# A minibinder against the leucine-responsive regulatory protein

How do you hold on to a protein surface that is partly exposed backbone, partly grease and partly negative charge? Backbone wants hydrogen bonds, hydrophobic side chains want cover, and carboxylates want water or a polar partner. That was the problem posed by this site on the leucine-responsive regulatory protein from Pseudomonadota. The structures and binding effects here are model predictions, and experiments might disagree.

The target: MLLDPIDHRILALLQRNADLSNAALAEQVGLSASACLRRVARLKETGIIQRVVALLDPAHTGRPLTAIVTIEFTRHGSDYRRKLMQALVAEPAVTQCYLVTGHVSCVIVVHMNNMDEYLAFADRHFDQDENVEAFYTHVVMQTVKYEPGPPLPDLP

The starting binder, 67 residues long: MIEILEAALRPRRENGIEYVEIVVEYLYPDSSGVLLPRVRFAIYIGDAEEARSVLEKVVERIRRKSR

Computed backbone of the complex, before any changes:
């Protein structure tokens, strides 16, 4: 997959605002509308643009509680750990799930209506689970920065 | 049988941020019924009134599991 400088500029613009019309995008990158449309279609078809979504304000969509949860697994069986990870991936309220290095094994980000909903979630997944040694819930006080992806590196 | 070892509120101040640490630790039988593993967790909440309410809810949920 080769990106030329025009592809790079298209991606940089769309990463900041994918709601640009094709005409506005084409003008900013110096292409005809048809050439721009074909380039964007190719970038989507190849998977470099994974999907285009709206970012919603959780406070206005019924999930104002954001928590970051760090989970320490026991050393017992990888089969139980795998089952827990599958269950967490299946939860719509979990938007991020990472296996990490160090003594903490997993970090997730969850979005809930309130603490009652979160406590029920924690009961389902962590409480009485032999594979969970401990878990730590950090209720987010303020989202200082949220950027879904880093800017593209400079072209050589 | 669930036994609560700790259920506490700990006021904290770190890096200029005030918050409350809710610490909970309890014992319950594992799947074999032979060992009583500890379940240990913490919840970190900025508002002190909310932290107190959350601790009460956590304790009630644990006690409900014991009944």
């Amino acid at each position: 997959m080769l990106l030329d400088p025009i592809d790079h500029r298209i991606l940089a613009l769309l990463q900041r605002n994918a709601d640009l019309s094709n005409a506005a995008l084409a003008e900013q990158v110096g292409l005809s509308a048809s050439a721009c449309l074909r380039r964007v279609a190719r970038l989507k078809e190849t998977g470099i643009i994974q999907r285009v979504v709206a970012l919603l304000d959780p406070a206005h969509t019924g999930r104002p509680l954001t928590a970051i949860v760090t989970i320490e697994f026991t050393r017992h069986g990888s089969d139980y750990r795998r089952k827990l990870m599958q269950a967490l991936v299946a939860e719509p309220a979990v938007t991020q799930c990472y296996l990490v290095t160090g003594h903490v094994s997993c970090v997730i980000v969850v979005h809930m209506n309130n603490m009652d909903e979160y406590l029920a979630f924690a009961d389902r997944h962590f409480d009485q689970d032999e594979n969970v040694e401990a878990f730590y819930t950090h209720v987010v006080m303020q989202t200082v920065k949220y950027e879904p992806g880093p800017p593209l590196p400079d072209l050589p | 049988m669930i036994e609560i070892l700790e259920a506490a509120l700990r006021p904290r101040r770190e890096n200029g941020i005030e918050y409350v640490e809710i610490v909970v630790e309890y014992l319950y039988p594992d799947s074999s019924g032979v060992l009583l593993p500890r379940v240990r967790f913490a919840i970190y909440i900025g508002d002190a009134e909310e932290a107190r309410s959350v601790l009460e809810k956590v304790v009630e949920r644990i006690r409900r599991k014991s009944r």

At the start, binder residues 40 to 44, on the third strand, paired with the target strand from Phe135 to Val139. The binder's helix lay against target Met115, Asp116, Leu119 and Asp123, while its second strand and following loop met the acidic target loop from Asp127 to Glu130.

A script chose the replacements, and each mutant was built on and compared with the baseline, the best design so far. Replacements are always in the binder.

## The paired strand and the acidic loop

When it came to Asp30→Lys/Phe41→Leu, predicted binding got worse. Loop residue Asp30 had only grazed target Glu130, and Phe41 had rested against target Phe135. Lysine looks attractive beside a glutamate, but the mutant had no reliable modelled pose, so its contacts offered no explanation.

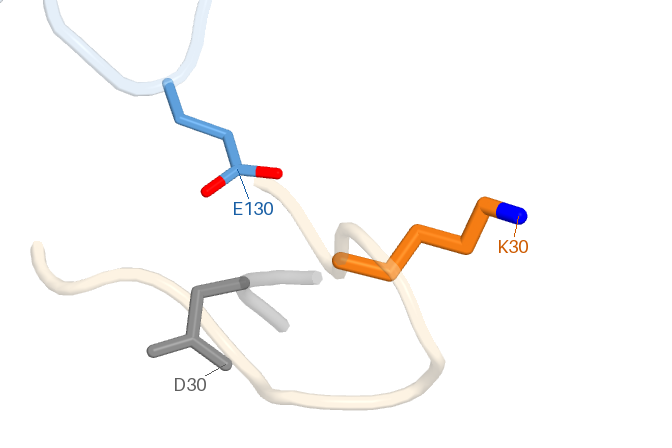
Asp30→Lys near target Glu130, with the old side chain gray, the new one orange and target residues blue. Only one of the repeated predictions is pictured each time, with dashes for its possible hydrogen bonds; the description keeps to bonds found in a majority of the models.

The expected effect of Tyr28→Lys/Phe41→Tyr/Ile45→Leu on affinity was about nil. Tyr28, on the second strand, had packed and hydrogen-bonded against target Gln128, whereas lysine only brushed the loop. Tyr41 and Leu45 kept their contacts with target Phe135 and Val139, and binder Arg40 lost its hydrogen bond to target Tyr136. The baseline stayed.

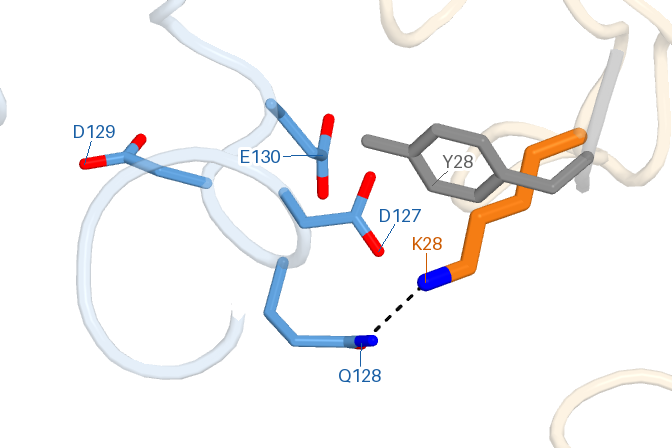
Tyr28→Lys beside target Asp127, Gln128, Asp129 and Glu130.

The Arg38→Tyr/Lys65→Tyr variant was predicted to engage the target less strongly than the baseline. Arg38, on the third strand, had hardly reached target Glu133, but Lys65, just past the helix, had formed salt bridges with target Asp123 and Asp127. Removing positive charge from an acidic surface may have hurt, though no trustworthy pose emerged to show it.

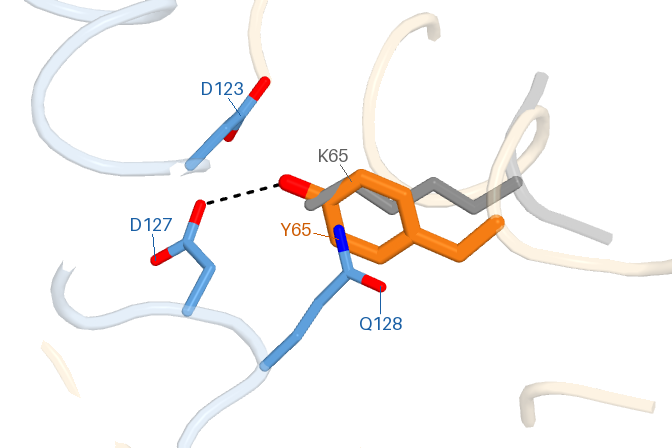
Lys65→Tyr with target Asp123, Asp127 and Gln128.

The binder bearing Phe41→Tyr/Ala42→Val was predicted to stick better, and became the baseline. Tyr41 kept target Phe135 and also reached Leu119 and Asp127, a mixed environment that suits a ring with a polar tip. Valine, which favors strands, still lay against target Tyr136, although positions 40 and 42 lost their backbone bonds to Phe135 and Tyr28 stopped packing on Gln128. Tyr41 had already appeared in a neutral mutant, so neither replacement could claim the gain alone.

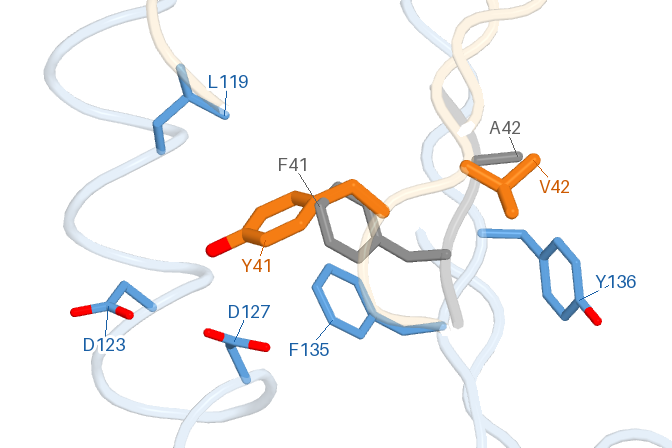
Ala42→Val/Phe41→Tyr among target Leu119, Asp123, Asp127, Phe135 and Tyr136.

## The helix and the ends of the paired strand

With Ile45→Phe/Lys57→Leu, the modelled interaction was undermined. Phe45 added target Met115 to the existing Val139 contact. On the helix, Leu57 traded a salt bridge with target Asp116 for packing against Leu119, and binder Arg61 picked up Asp116. The extra hydrophobic contact apparently did not pay for the lost charge or the bulkier ring.

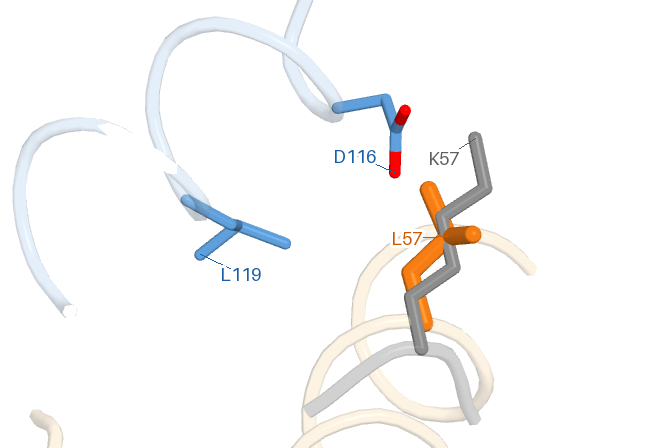
Lys57→Leu beside target Asp116 and Leu119.

As for Arg38→Lys/Arg40→Glu, computed binding got worse. Both arginines had been marginal contacts in this baseline, and Lys38 remained so. Glu40 actually gained backbone bonds to target Glu133 and Phe135, packing on Ala134 and a hydrogen bond to Tyr136. Those gains do not explain a loss, but putting negative charge near an acidic loop might.

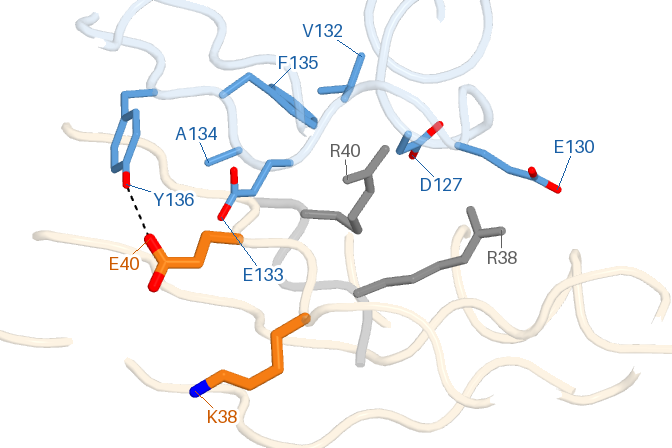
Arg40→Glu/Arg38→Lys along target Glu130 and Val132 to Tyr136.

The predicted effect of Ile45→Met/Val58→Ile on affinity was beneficial, and both were carried forward. Met45 still covered target Val139 and Ile58 still met Leu119, which binder Val54 now touched too. A flexible methionine and a slightly larger helix residue plausibly fitted this hydrophobic patch more snugly.

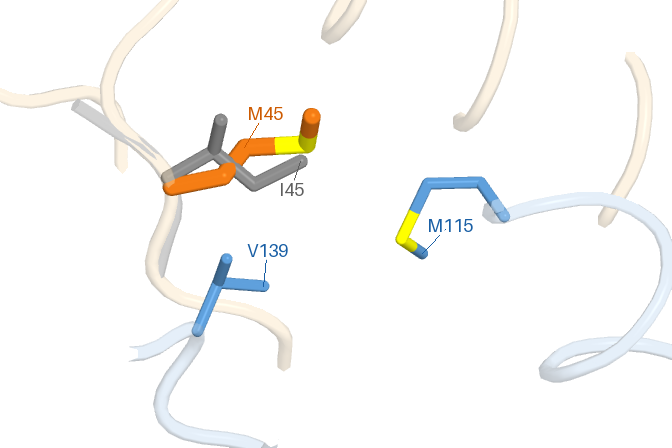
Ile45→Met with target Met115 and Val139.

The Leu35→Gly/Ile62→Leu variant was expected to engage the target about as strongly as the baseline, and was not kept. Loop position 35 had no lasting target contact either way. Late in the helix, Leu62 packed against target Asp127, where isoleucine had skimmed Gln128, with no evident benefit.

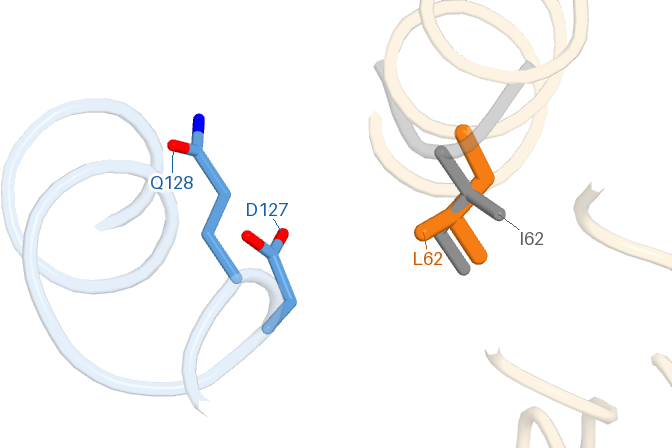
Ile62→Leu near target Asp127 and Gln128.

## Along the strand pair and out to the loop

The binder bearing Ser31→Arg/Tyr44→Val was predicted to stick far worse. In the loop, Arg31 kept the backbone bond to target Glu130 and added contacts with Tyr80. Val44 preserved the strand pairing but lost the ring's packing against target Tyr136 and His138, and binder Met45 and Val54 lost contact with Val139 and Leu119, respectively. The missing ring seems the likelier cause, suggesting that backbone pairing needs side-chain support.

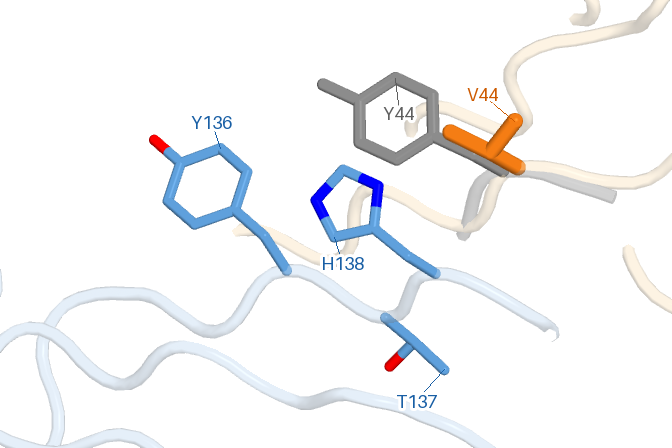
Tyr44→Val opposite target Tyr136, Thr137 and His138.

Through Ile2→Met/Ile43→Leu/Lys65→Tyr, the computed interaction was badly undermined. Position 2 lost a faint touch on target Gln128, and Leu43 kept Thr137 but let go of Met115. Tyr65, replacing a lysine that had packed on Gln128, hydrogen-bonded to Asp123 and Gln128 but carried no charge. That lost charge, or the loss of a strand-friendly β-branched residue at 43, could have been responsible.

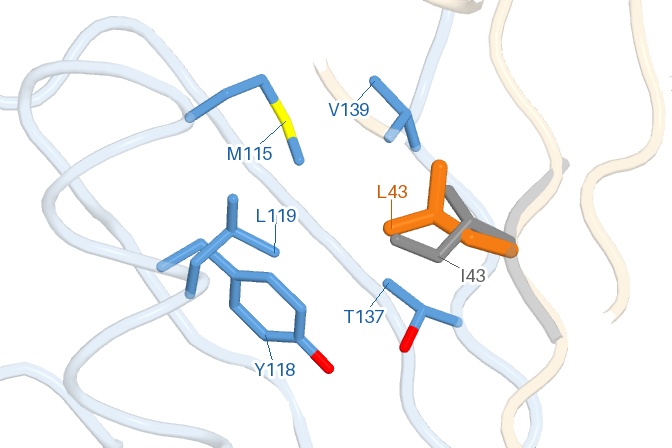
Ile43→Leu among target Met115, Tyr118, Leu119, Thr137 and Val139.

When it came to Tyr28→Gln/Arg40→Tyr, predicted binding got worse. Gln28 gave up the packing on target Gln128, which this baseline had regained. Tyr40 kept Ala134 and the backbone bond to Phe135, but lost the one Arg40 had been making to Glu133. The strand pair may have frayed, and another positive charge was gone.

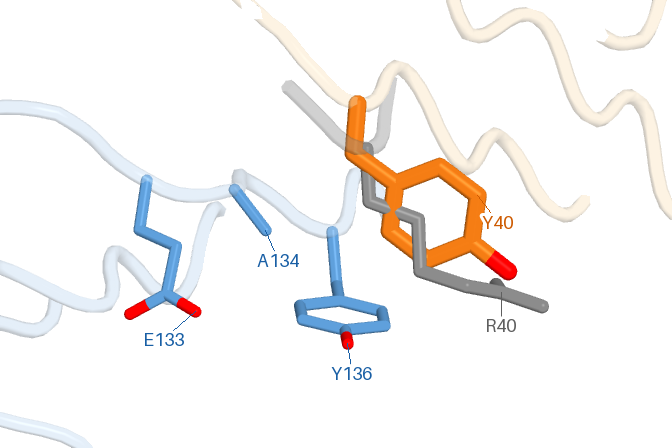
Arg40→Tyr beside target Glu133, Ala134 and Tyr136.

The expected effect of Ile2→Val/Tyr28→Trp on affinity was detrimental. Neither new residue held a persistent target contact, so the packing on Gln128 was lost, and binder Val54 also left Leu119. The larger ring may have fitted poorly against the loop.

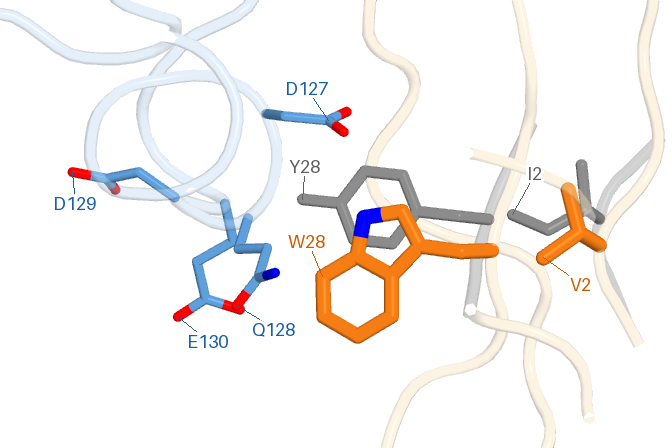
Tyr28→Trp/Ile2→Val near the target loop from Asp127 to Glu130.

The Tyr44→Phe/Ile62→Gln variant was predicted to engage the target less strongly. Phe44 retained the tyrosine's packing and backbone bonds, and Gln62 gained a hydrogen bond to target Asp127. Binder Val54 again lost Leu119, but the contacts gave no clear explanation.

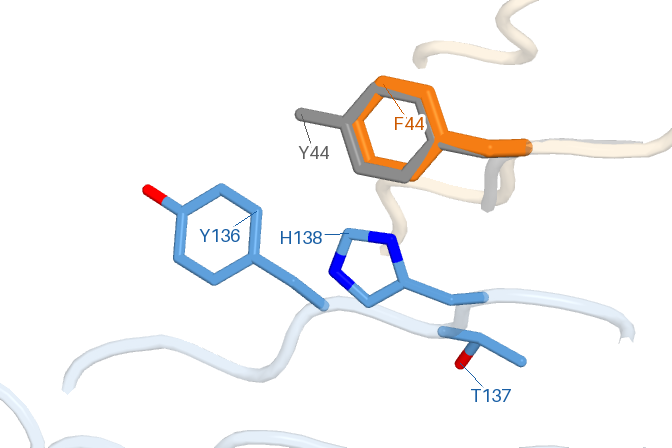
Tyr44→Phe opposite target Tyr136, Thr137 and His138.

## The face of the target helix

The binder bearing Glu50→Met/Ile58→Val was expected to stick worse. Helix position 50 only grazed target Met115 before and after, and Val58 still touched Leu119. This reversal fitted the idea that isoleucine filled the space better, though Met50 could also have been responsible.

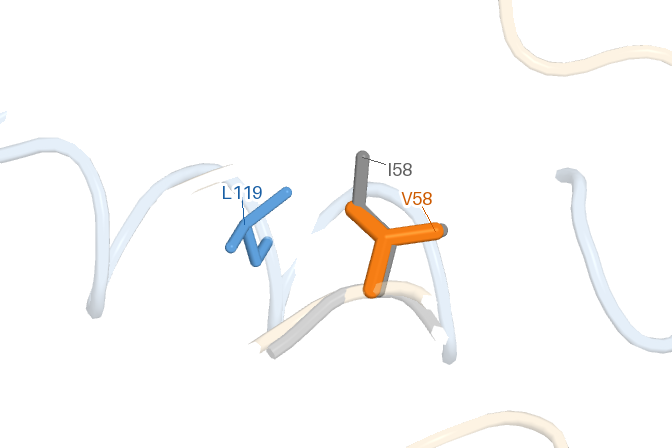
Ile58→Val against target Leu119.

With Arg38→Met/Arg61→Lys, the predicted interaction was weakened. Met38 stayed peripheral, near target Val132 and Glu133. On the helix, Lys61 formed a salt bridge with target Asp123 but abandoned the arginine's packing on Leu119. The new ion pair perhaps could not offset that loss and the charge removed at 38.

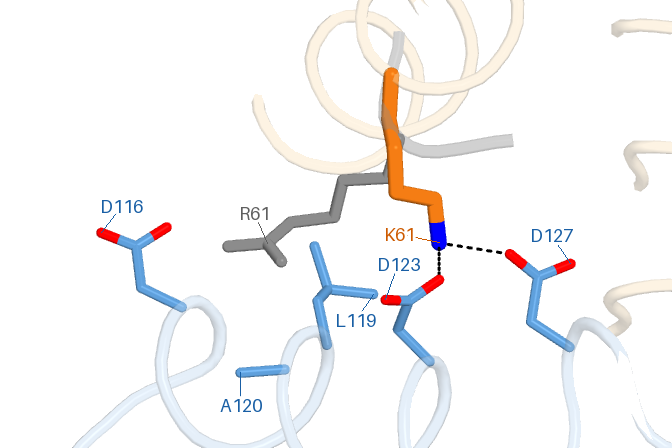
Arg61→Lys with target Asp116, Leu119, Ala120, Asp123 and Asp127.

As for Pro37→Val/Ile43→Val/Val54→Thr, predicted binding got better, and all three were kept. Val37 packed against target Glu130, which proline had not steadily touched. Val43 kept Thr137 but released Met115, while Thr54 kept Met115 but released Leu119. Replacing proline may have helped the third strand, but the contributions were not separated. Since Val43 also lost Met115, that loss alone is a poor explanation for the Leu43 mutant's result.

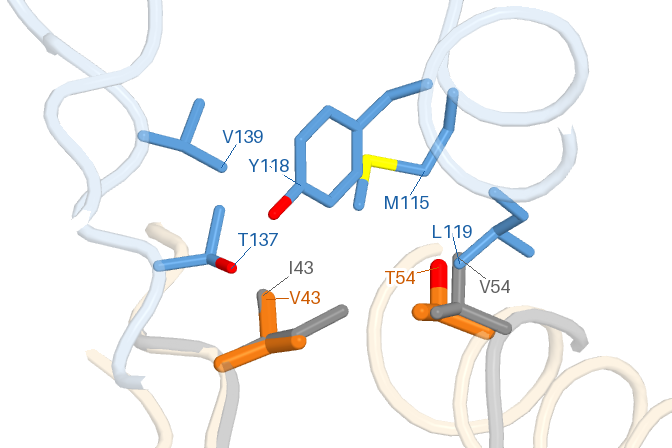
Ile43→Val/Val54→Thr among target Met115, Tyr118, Leu119, Thr137 and Val139.

## What this target wants

That mutant was the best overall, with a confidently modelled interface and far better predicted binding than the start. It carried Pro37→Val/Phe41→Tyr/Ala42→Val/Ile43→Val/Ile45→Met/Val54→Thr/Val58→Ile.

The final sequence: MIEILEAALRPRRENGIEYVEIVVEYLYPDSSGVLLVRVRYVVYMGDAEEARSTLEKIVERIRRKSR

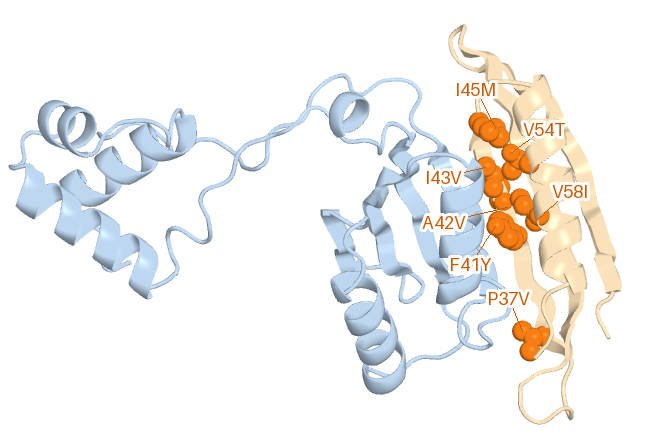
The whole final complex, with the target pale blue, the binder pale orange and side chains that differ from the start as orange spheres.

The predictions favored a binder strand paired through positions 40, 42 and 44 with target Glu133 to Val139. Along it, they favored β-branched residues at 37, 42 and 43, tyrosine at 41 against target Phe135, and tyrosine at 44 over Tyr136 and His138. Moderately sized side chains, binder Met45, Thr54 and Ile58, covered target Val139, Met115 and Leu119.

Around the acidic rim, the predictions favored keeping binder Arg38, Arg40, Lys57, Arg61 and Lys65, with Tyr26, Tyr28 and Ser31 hydrogen-bonding to the target loop. Because replacements always came in groups, each preference remains an inference. The predictions argued against shrinking the ring at 44, enlarging the one at 28, putting an acid at 40, or trading positive charges for neutral side chains, even when the trade added contacts.